A site that mixes acidic side chains with exposed hydrophobic ones poses a double problem: a binder must cover the greasy surface without stranding charges away from water. The target here, a TusA-related sulfurtransferase from Halanaerobium, presents such a site, built mostly from loops. All structures and binding outcomes below are computer predictions, not measurements.

Target sequence: MTIVIDCIGDPCPLPLIKTERRLRKLNSGEQICLQIDHNCALNIIPEWARKKGFQVKVEKTPYLEWNIYIKKVQKKQVQEEVVLKEQKNQ

Starting minibinder, 87 residues: PPPSEAEMRAGIEGLMAQVRKDPEFRAVMRDLADALKNRPSAVKDKIRAVRRLMVAKGLNGLLEQVSELFHSRRFMRMLGERLDREL

Here is the predicted structure of the unmutated complex.
């Protein structure tokens, strides 16, 4: 499930504030799509999110805007892989 | 860094050239001018409409020229003043 945060036209630091608030509530399997049109946000937010431990992908649109996808590392998928490997060994 | 005076003036002239020749572009820019004066909370949506119209009209070069300028308070003041004089 992707939660869209529309920050087109928002001045800094508003995109960061909105993103941080939503990330605190992010569940496993969810991701955020942050929409921006400002280089300040583009230069800051991906690095900030990666330092926080999130997976980040940046996508440029035809409108000279960016979609920043921010995703929680999925602990359930890691546990499922471990369980599958243990079953194979048995 | 902040945009230069030359960049801001060139951006305004590029936008005004479209205002003068395209009634649809002029209408959207008039809405932006009104928001700049009277409805600051609507400015974001009007800039978005301008960005969308530039792509729809094949004005991607102009969009590249002005996209970051829309975030400059000084540029927006200069643009609003110019629109007030010509519209």
């Amino acid at each position: 499930m992707t939660i869209v945060i529309d920050c087109i036209g928002d001045p800094c630091p508003l995109p960061l504030i909105k993103t941080e608030r939503r990330l605190r509530k992010l569940n496993s399997g969810e991701q955020i799509c942050l929409q921006i049109d400002h280089n300040c946000a583009l230069n800051i937010i991906p690095e900030w999110a990666r330092k926080k431990g999130f997976q980040v992908k940046v996508e440029k649109t035809p409108y000279l805007e960016w979609n920043i996808y921010i995703k929680k590392v999925q602990k359930k998928q890691v546990q499922e892989e471990v369980v599958l490997k243990e079953q194979k060994n048995q | 860094p902040p945009p230069s005076e030359a960049e801001m003036r060139a951006g305004i002239e590029g936008l005004m050239a479209q205002v003068r020749k395209d009634p649809e572009f002029r209408a959207v820019m008039r809405d932006l001018a009104d928001a700049l004066k009277n409805r600051p909370s609507a400015v974001k949506d009007k800039i978005r409409a301008v960005r969308r119209l530039m792509v729809a009209k094949g004005l991607n070069g102009l969009l590249e020229q002005v996209s970051e300028l829309f975030h400059s308070r000084r540029f927006m003041r200069m643009l609003g003043e110019r629109l007030d004089r010509e519209l």

The binder approaches mainly through helices 3 and 4. They face the target's acidic Asp6, Asp10, Asp37 and Glu65, interspersed with its more hydrophobic Ile8, Tyr63 and Leu64. Every mutation is in the binder, and each mutant is made from and compared with the current lead, initially the starting design.

Binder Asn60 and Phe70, both in helix 4, make no lasting contact with the target. In which direction do p.Asn60Asp and p.Phe70Ile together shift affinity?

Upward; predicted affinity rises, and this mutant becomes the current lead. Asp60 stays clear of the target, while Ile70 just grazes target Asp37. Binder Arg48 gains a hydrogen bond to target Gln35, and binder Arg51 trades hydrogen bonds to the backbone of target Tyr63 and Leu64 for packing against Tyr63 and Glu65. The benefit may be an indirect resettling of the interface, and neither mutation can be credited alone.

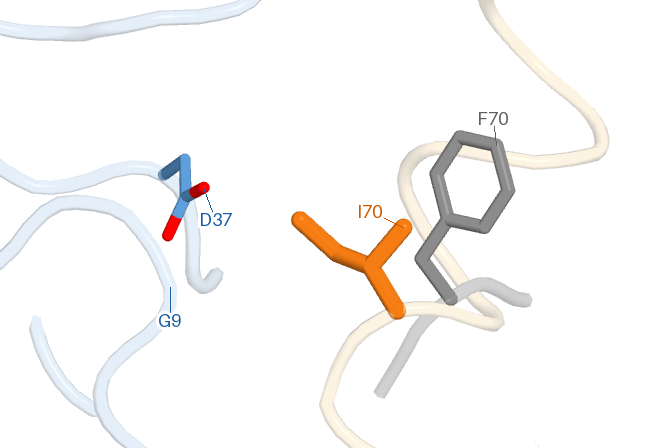
Binder p.Phe70Ile is shown with target Gly9 and Asp37, with the old side chain gray, the new one orange and target residues blue. Each close-up shows one of several predicted models, with close polar atoms joined by dashes; a bond that most other predictions lack is treated as absent in the text.

Binder Leu63, in helix 4, rests against target Tyr63 and Leu64. Is binding increased, decreased or unchanged by p.Leu63Ile?

Decreased, and sharply, in the prediction, so Leu63 stays. The mutant cannot be placed reliably on the target, leaving no new contacts to read. Since isoleucine matches leucine in size and greasiness but branches nearer the backbone, exact shape probably matters here.

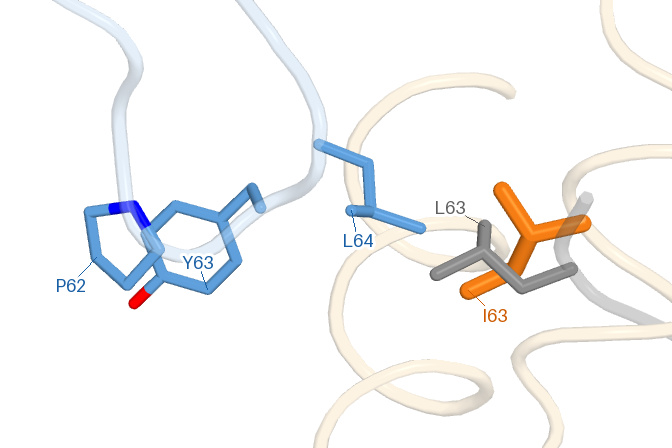
Binder p.Leu63Ile is shown with target Pro62, Tyr63 and Leu64.

In helix 3, binder Arg52 lies against target Tyr63 and forms a salt bridge with target Glu65. Would the p.Arg52Glu mutant bind more weakly than the current lead, or more strongly?

Much more weakly, the prediction says, and the mutation is dropped. No dependable bound arrangement emerges. Reversing the charge likely turns attraction to target Glu65 into repulsion, and the shorter side chain offers less surface to the tyrosine ring.

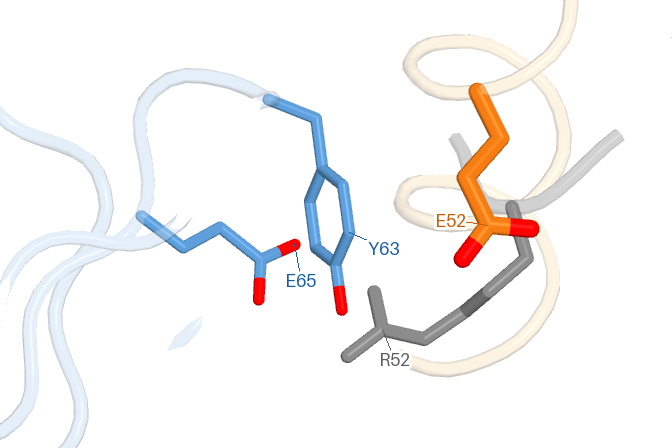
Binder p.Arg52Glu appears beside target Tyr63 and Glu65.

Binder Arg48, in helix 3, pairs with target Asp6, leans on Ile8 and hydrogen-bonds to Gln35, while binder Ile70 brushes target Asp37. Is the mutant with p.Arg48Lys and p.Ile70Glu a stronger or weaker binder than the current lead?

It is predicted to be far weaker, and neither mutation is kept. Its position on the target is uncertain. Lysine retains the charge but lacks arginine's reach and broad hydrogen-bonding head, while Glu70 could repel target Asp37. Either or both may be responsible.

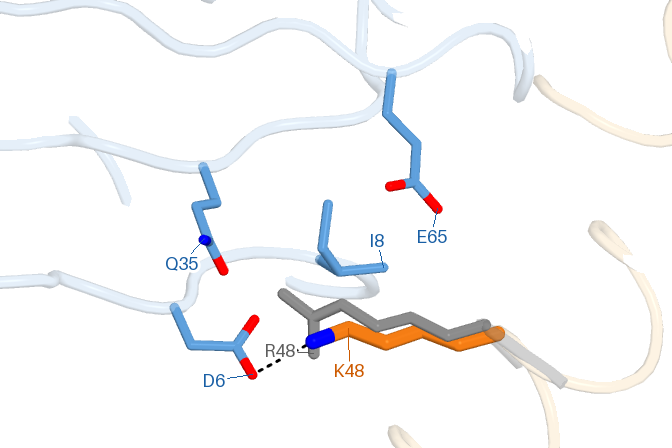
Binder p.Arg48Lys is drawn with target Asp6, Ile8, Gln35 and Glu65.

Binder Ala17 in helix 1 and Arg74 in helix 5 have no regular partners on the target. Does binding rise after p.Ala17Arg and p.Arg74Glu?

No, computed binding falls, and the current lead stands. Neither new residue engages the target. Binder Lys44 moves its hydrogen bond from the backbone of target Ile8 to that of Asp6, and binder Glu64 loses its touch on target Leu64. These small shifts do not clearly explain the loss.

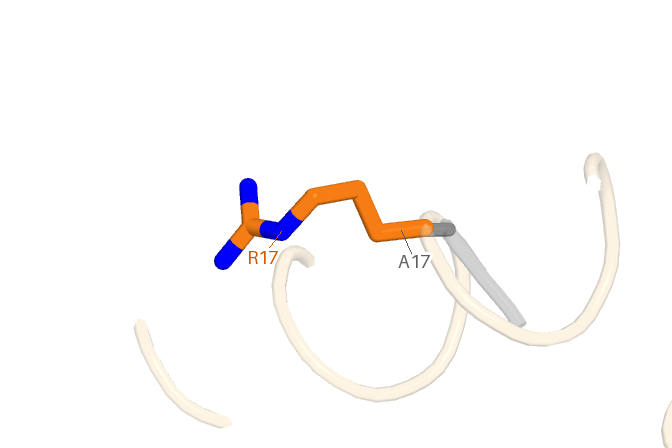
Binder p.Ala17Arg is shown, with no target residue near enough to draw.

Binder Arg51, in helix 3, presses against target Asp37, Tyr63 and Glu65 and forms salt bridges with the acids; binder Leu63 covers target Tyr63 and Leu64. Which way do p.Arg51Asn and p.Leu63Lys together move affinity?

Downward; predicted affinity drops steeply, and the pair is set aside. There is no trustworthy model of the complex. Putting a charge against a hydrophobic patch is plausibly costly, but this mutant alone cannot separate the effects of its mutations.

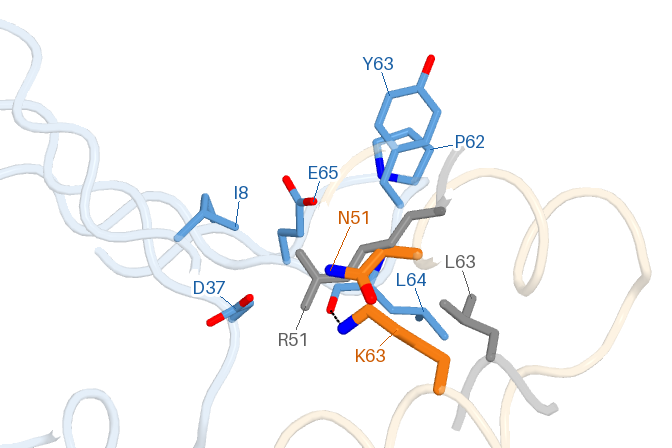
Binder p.Arg51Asn and p.Leu63Lys appear with target Ile8, Asp37, Pro62, Tyr63, Leu64 and Glu65.

Binder Leu63 meets target Tyr63 and Leu64 with a medium-sized aliphatic side chain. Does p.Leu63Trp leave binding increased, decreased or unchanged?

Greatly decreased, as modelled, so leucine remains. No clear binding mode is found. Tryptophan offers more hydrophobic surface, but its rigid rings probably do not fit the space that leucine fills.

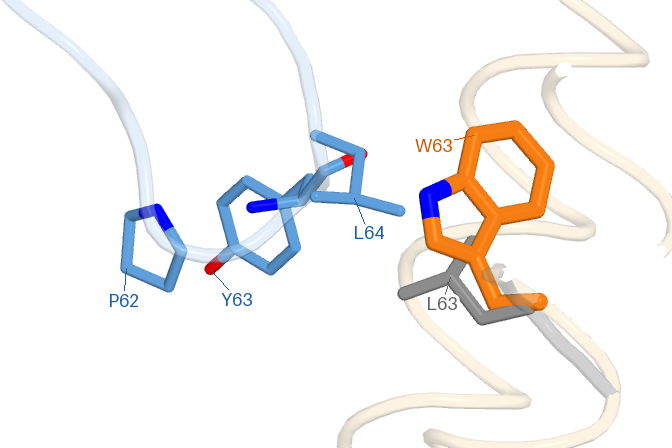
Binder p.Leu63Trp is laid onto the earlier design's pose, with target Pro62, Tyr63 and Leu64.

Binder Arg48 reaches target Asp6, Ile8 and Gln35. Would the p.Arg48Tyr mutant be weaker than the current lead, or stronger?

Far weaker, by prediction, and it is not carried forward. Its contacts cannot be assigned with confidence. Tyrosine can pack and hydrogen-bond, but it cannot form a salt bridge with target Asp6, and its stiff ring is unlikely to follow arginine's path across Ile8.

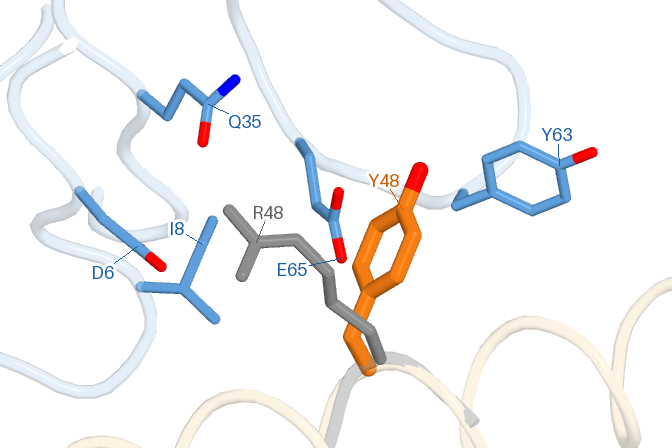
Binder p.Arg48Tyr is overlaid on the earlier design's pose, with target Asp6, Ile8, Gln35, Tyr63 and Glu65.

Binder Arg52 spans target Tyr63 and Glu65. Is the p.Arg52Gln mutant a stronger or weaker binder than the current lead?

Weaker, by a wide computed margin, so Arg52 is retained. The mutant finds no convincing placement. Glutamine is neutral, which suggests that avoiding repulsion is not enough: this position seems to need arginine's positive charge, its length, or both.

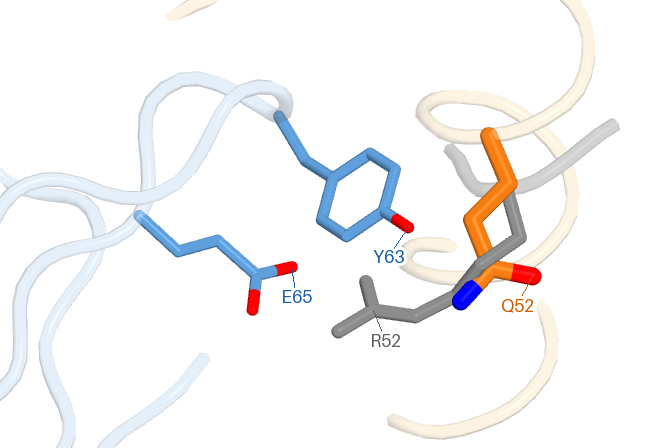
Binder p.Arg52Gln is shown with target Tyr63 and Glu65.

Binder Ile70 makes only glancing contact with target Asp37. Does binding rise after p.Ile70Met?

No, it is predicted to fall, and Ile70 stays. Met70 has no persistent target contact. Binder Arg51 leaves its packing on target Tyr63 and returns to hydrogen-bonding the backbone of Tyr63 and Leu64, as in the starting design. Binder Lys44 switches its backbone partner from target Ile8 to Asp6. Compact isoleucine may help seat the helices in a way that flexible methionine does not.

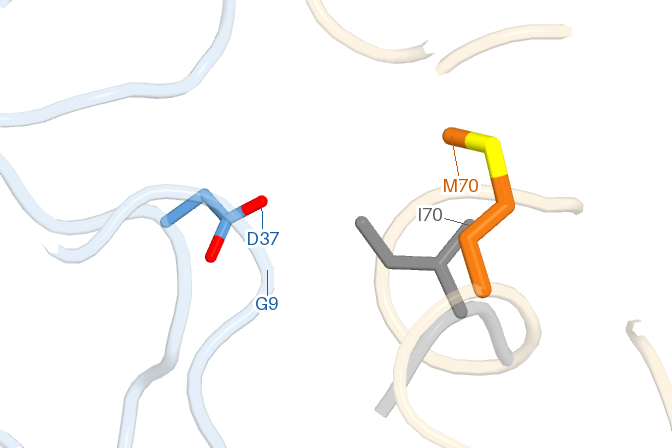
Binder p.Ile70Met is drawn with target Gly9 and Asp37.

Binder Arg51 sits among target Asp37, Tyr63 and Glu65, pairing with the carboxylates. In which direction does p.Arg51Trp shift affinity?

Downward; expected affinity drops a long way, and the current lead is unchanged. The modelled complex is too uncertain to interpret. A broad, rigid indole may crowd the target's loops and shield their acidic groups from water.

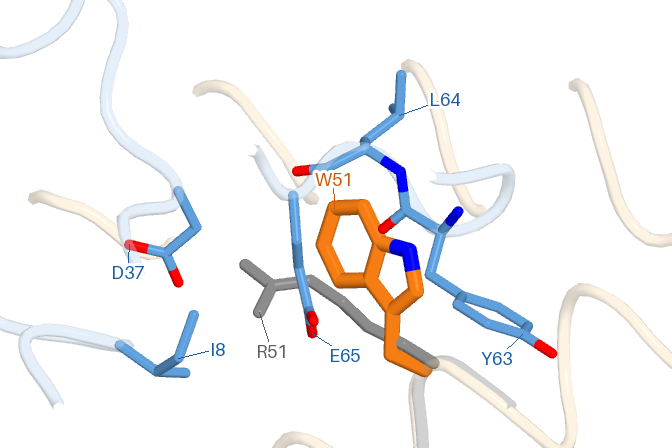
Binder p.Arg51Trp is laid onto the earlier design's pose, with target Ile8, Asp37, Tyr63, Leu64 and Glu65.

Binder Arg51 thus still holds its salt bridges to target Asp37 and Glu65 and its contact with Tyr63. Is binding increased, decreased or unchanged by p.Arg51Asn alone?

Increased, and greatly, in the prediction; this mutant becomes the current lead. Asn51 hydrogen-bonds to target Glu65, the salt bridges at this position are gone, and binder His71 gains packing against target Pro11. A small polar residue may let the surfaces settle together without the cost of confining and dehydrating a long charged chain. The result also points to p.Leu63Lys as the damaging member of the earlier pair.

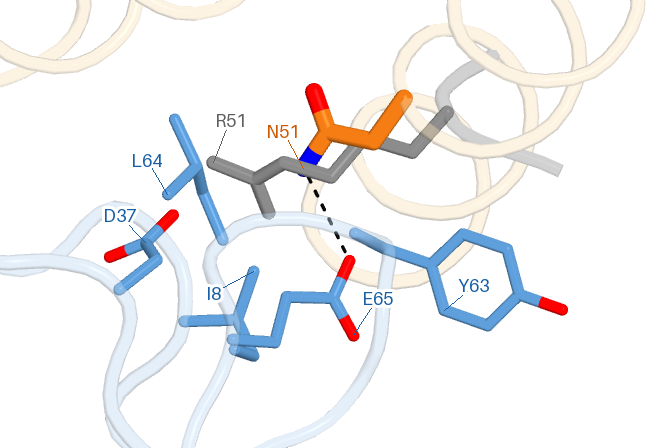
Binder p.Arg51Asn appears with target Ile8, Asp37, Tyr63, Leu64 and Glu65.

In helix 4, binder Leu63 nestles against target Tyr63 and Leu64, and binder Glu64 skims that same target leucine. Would the mutant with p.Leu63Ile and p.Glu64Asn bind more weakly than the current lead, or more strongly?

Much more weakly, as computed, and both mutations are discarded. No reliable complex is obtained. Because p.Leu63Ile alone was harmful on the previous lead, it is the likelier cause; the separate effect of p.Glu64Asn is unknown.

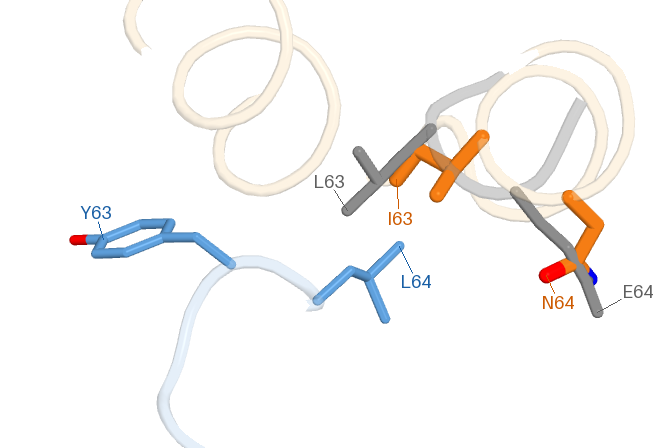
Binder p.Leu63Ile and p.Glu64Asn are shown with target Tyr63 and Leu64.

Binder Arg74, in helix 5, has no consistent contact with the target. Is the p.Arg74Glu mutant a stronger or weaker binder than the current lead?

Neither; it is predicted to be about on par, and the lead keeps Arg74. Glu74 also stays off the target, which probably explains why a charge reversal is tolerated. This hints that p.Ala17Arg drove the earlier paired loss, although the lead has changed since then.

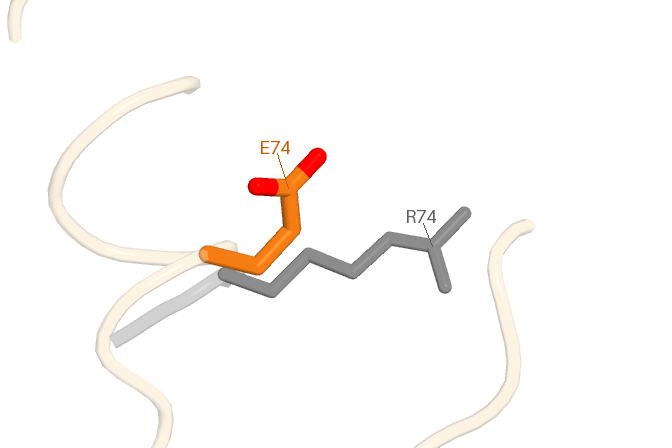
Binder p.Arg74Glu is shown, with no target residue close enough to include.

Binder Arg48 engages target Asp6, Ile8 and Gln35, and binder Leu63 contacts target Tyr63 and Leu64. Does binding rise after p.Arg48Lys and p.Leu63Ala?

No, modelled binding falls heavily, and neither is adopted. How the mutant would sit on the target is unresolved. Alanine probably leaves a gap at the hydrophobic patch, and lysine may fail to span arginine's partners. Neither mutation is tested alone, so the loss cannot be divided between them.

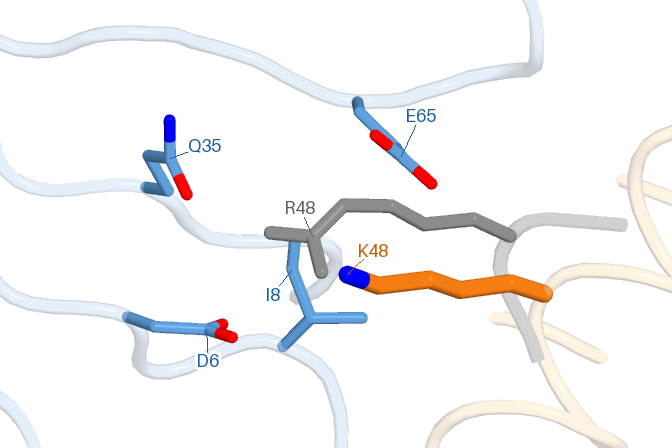
Binder p.Arg48Lys appears with target Asp6, Ile8, Gln35 and Glu65.

With Asn51 now one helical turn away, binder Arg48 still contacts target Asp6, Ile8 and Gln35. Which way does p.Arg48Tyr move affinity in this setting?

Downward; predicted affinity again drops sharply, and Arg48 stays. No well-defined complex results. Any room freed at binder position 51 does not rescue tyrosine, consistent with a need for arginine's own chemistry.

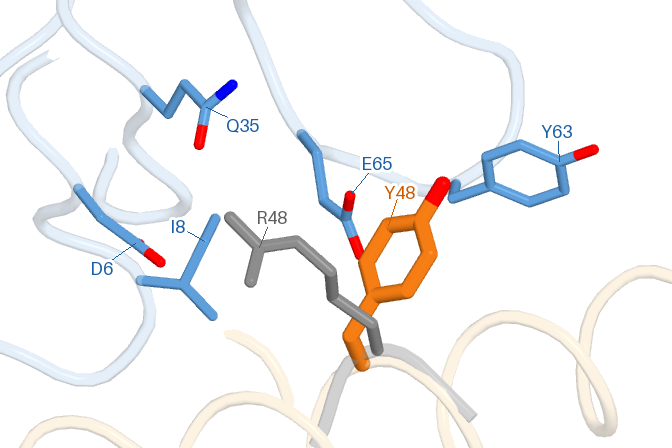
Binder p.Arg48Tyr is superimposed on the earlier design's pose, with target Asp6, Ile8, Gln35, Tyr63 and Glu65.

Binder Leu63 touches both the aromatic Tyr63 and the aliphatic Leu64 of the target. Does p.Leu63Phe leave binding increased, decreased or unchanged?

Severely decreased, according to the prediction, so leucine is kept. The bound geometry is too doubtful to describe. Phenylalanine could in principle stack with tyrosine, but alongside the isoleucine and tryptophan results, this suggests that the patch selects for shape as well as hydrophobicity.

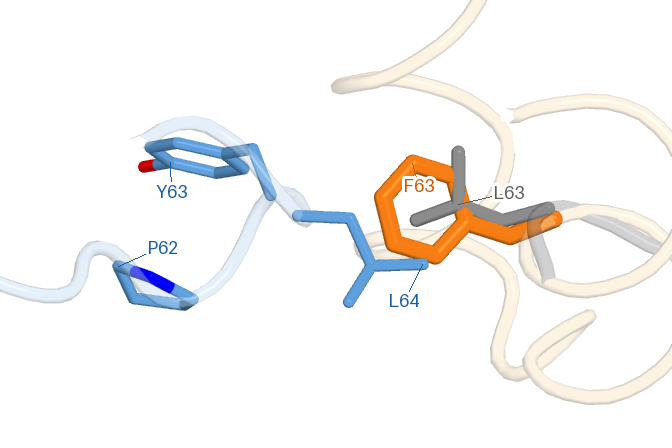
Binder p.Leu63Phe is laid onto the earlier design's pose, with target Pro62, Tyr63 and Leu64.

Binder Lys44, in helix 3, lies along target Asp6 and Ile8, hydrogen-bonds to the Ile8 backbone and forms a salt bridge with Asp10, close to the like-charged target Lys18. Would the p.Lys44Arg mutant be weaker than the current lead, or stronger?

It is expected to be far weaker, and Lys44 remains. The mutant has no credible docked position. As the charge is conserved, geometry is the probable cause: the wider guanidinium may not satisfy the target's backbone and Asp10 while keeping clear of its Lys18.

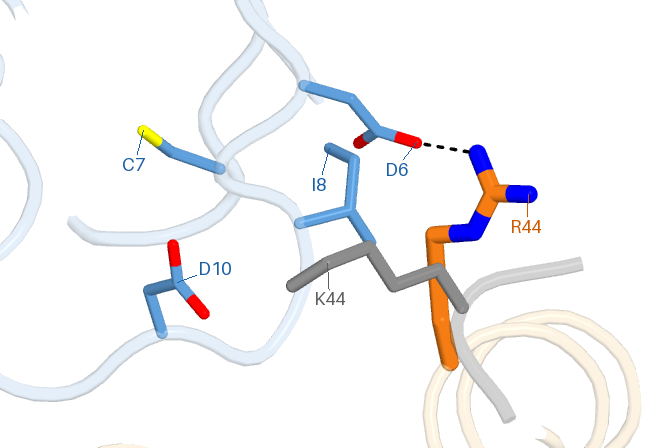
Binder p.Lys44Arg is drawn with target Asp6, Cys7, Ile8 and Asp10.

Binder Arg52 continues to rest on target Tyr63 and pair with target Glu65. Is the p.Arg52Phe mutant a stronger or weaker binder than the current lead?

Much weaker, as modelled, and it is not kept. No dependable contacts can be read. A phenyl ring might pack against the tyrosine but cannot pair with the carboxylate. Glutamate, glutamine and phenylalanine all remove the positive charge, making the lost salt bridge a likely common cause.

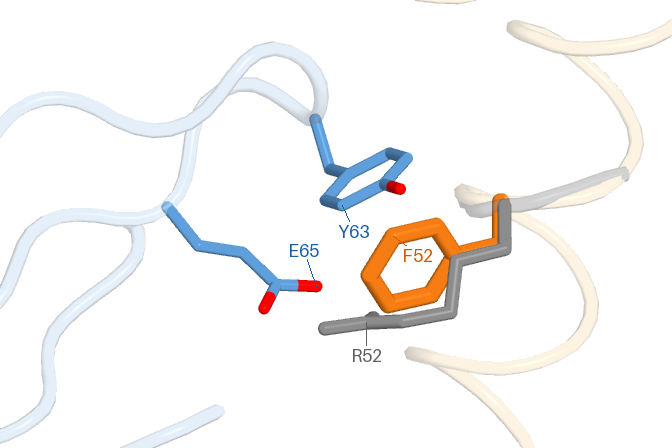
Binder p.Arg52Phe is overlaid on the earlier design's pose, with target Tyr63 and Glu65.

The best design overall carries p.Arg51Asn, p.Asn60Asp and p.Phe70Ile. It is predicted to bind far better than the starting design, and its interface is modelled with confidence.

Final sequence: PPPSEAEMRAGIEGLMAQVRKDPEFRAVMRDLADALKNRPSAVKDKIRAVNRLMVAKGLDGLLEQVSELIHSRRFMRMLGERLDREL

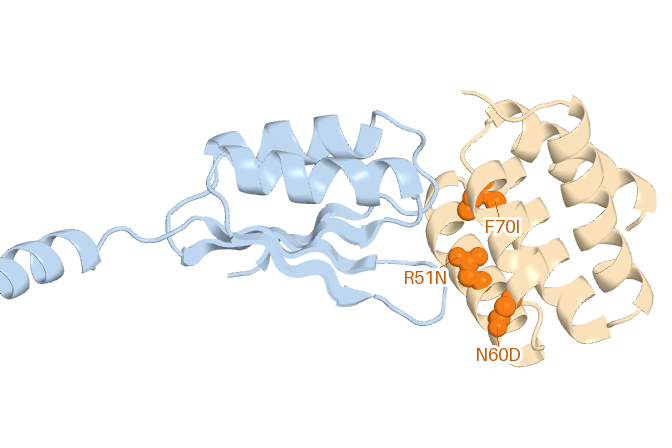
The whole final complex shows the target in pale blue and the binder in pale orange, with side chains that differ from the start as orange spheres.

The predictions favor particular positive side chains along binder helix 3: lysine at 44 for target Asp10 and the Ile8 backbone, arginine at 48 for target Asp6 and Gln35, and arginine at 52 for target Tyr63 and Glu65. At binder position 51 they prefer small, neutral asparagine, hydrogen-bonded to target Glu65, over arginine or tryptophan. In helix 4 they favor leucine at 63 against target Tyr63 and Leu64, and isoleucine over methionine at 70; the separate value of binder Asp60 is unknown.

Other binder residues complete the modelled interface, though none was varied: Ile47 against target Ile8, Val55 against target Tyr63, Glu68 hydrogen-bonded to target Asn39, and His71 among target Gly9, Asp10, Pro11, Asp37 and His38. The predictions argue against removing the charge at binder positions 48 or 52, placing a bulky ring at 51, or reshaping 63. Even seemingly conservative swaps fare poorly at 44 and 63, so this target appears to want side chains matched in shape as closely as in charge and hydrophobicity.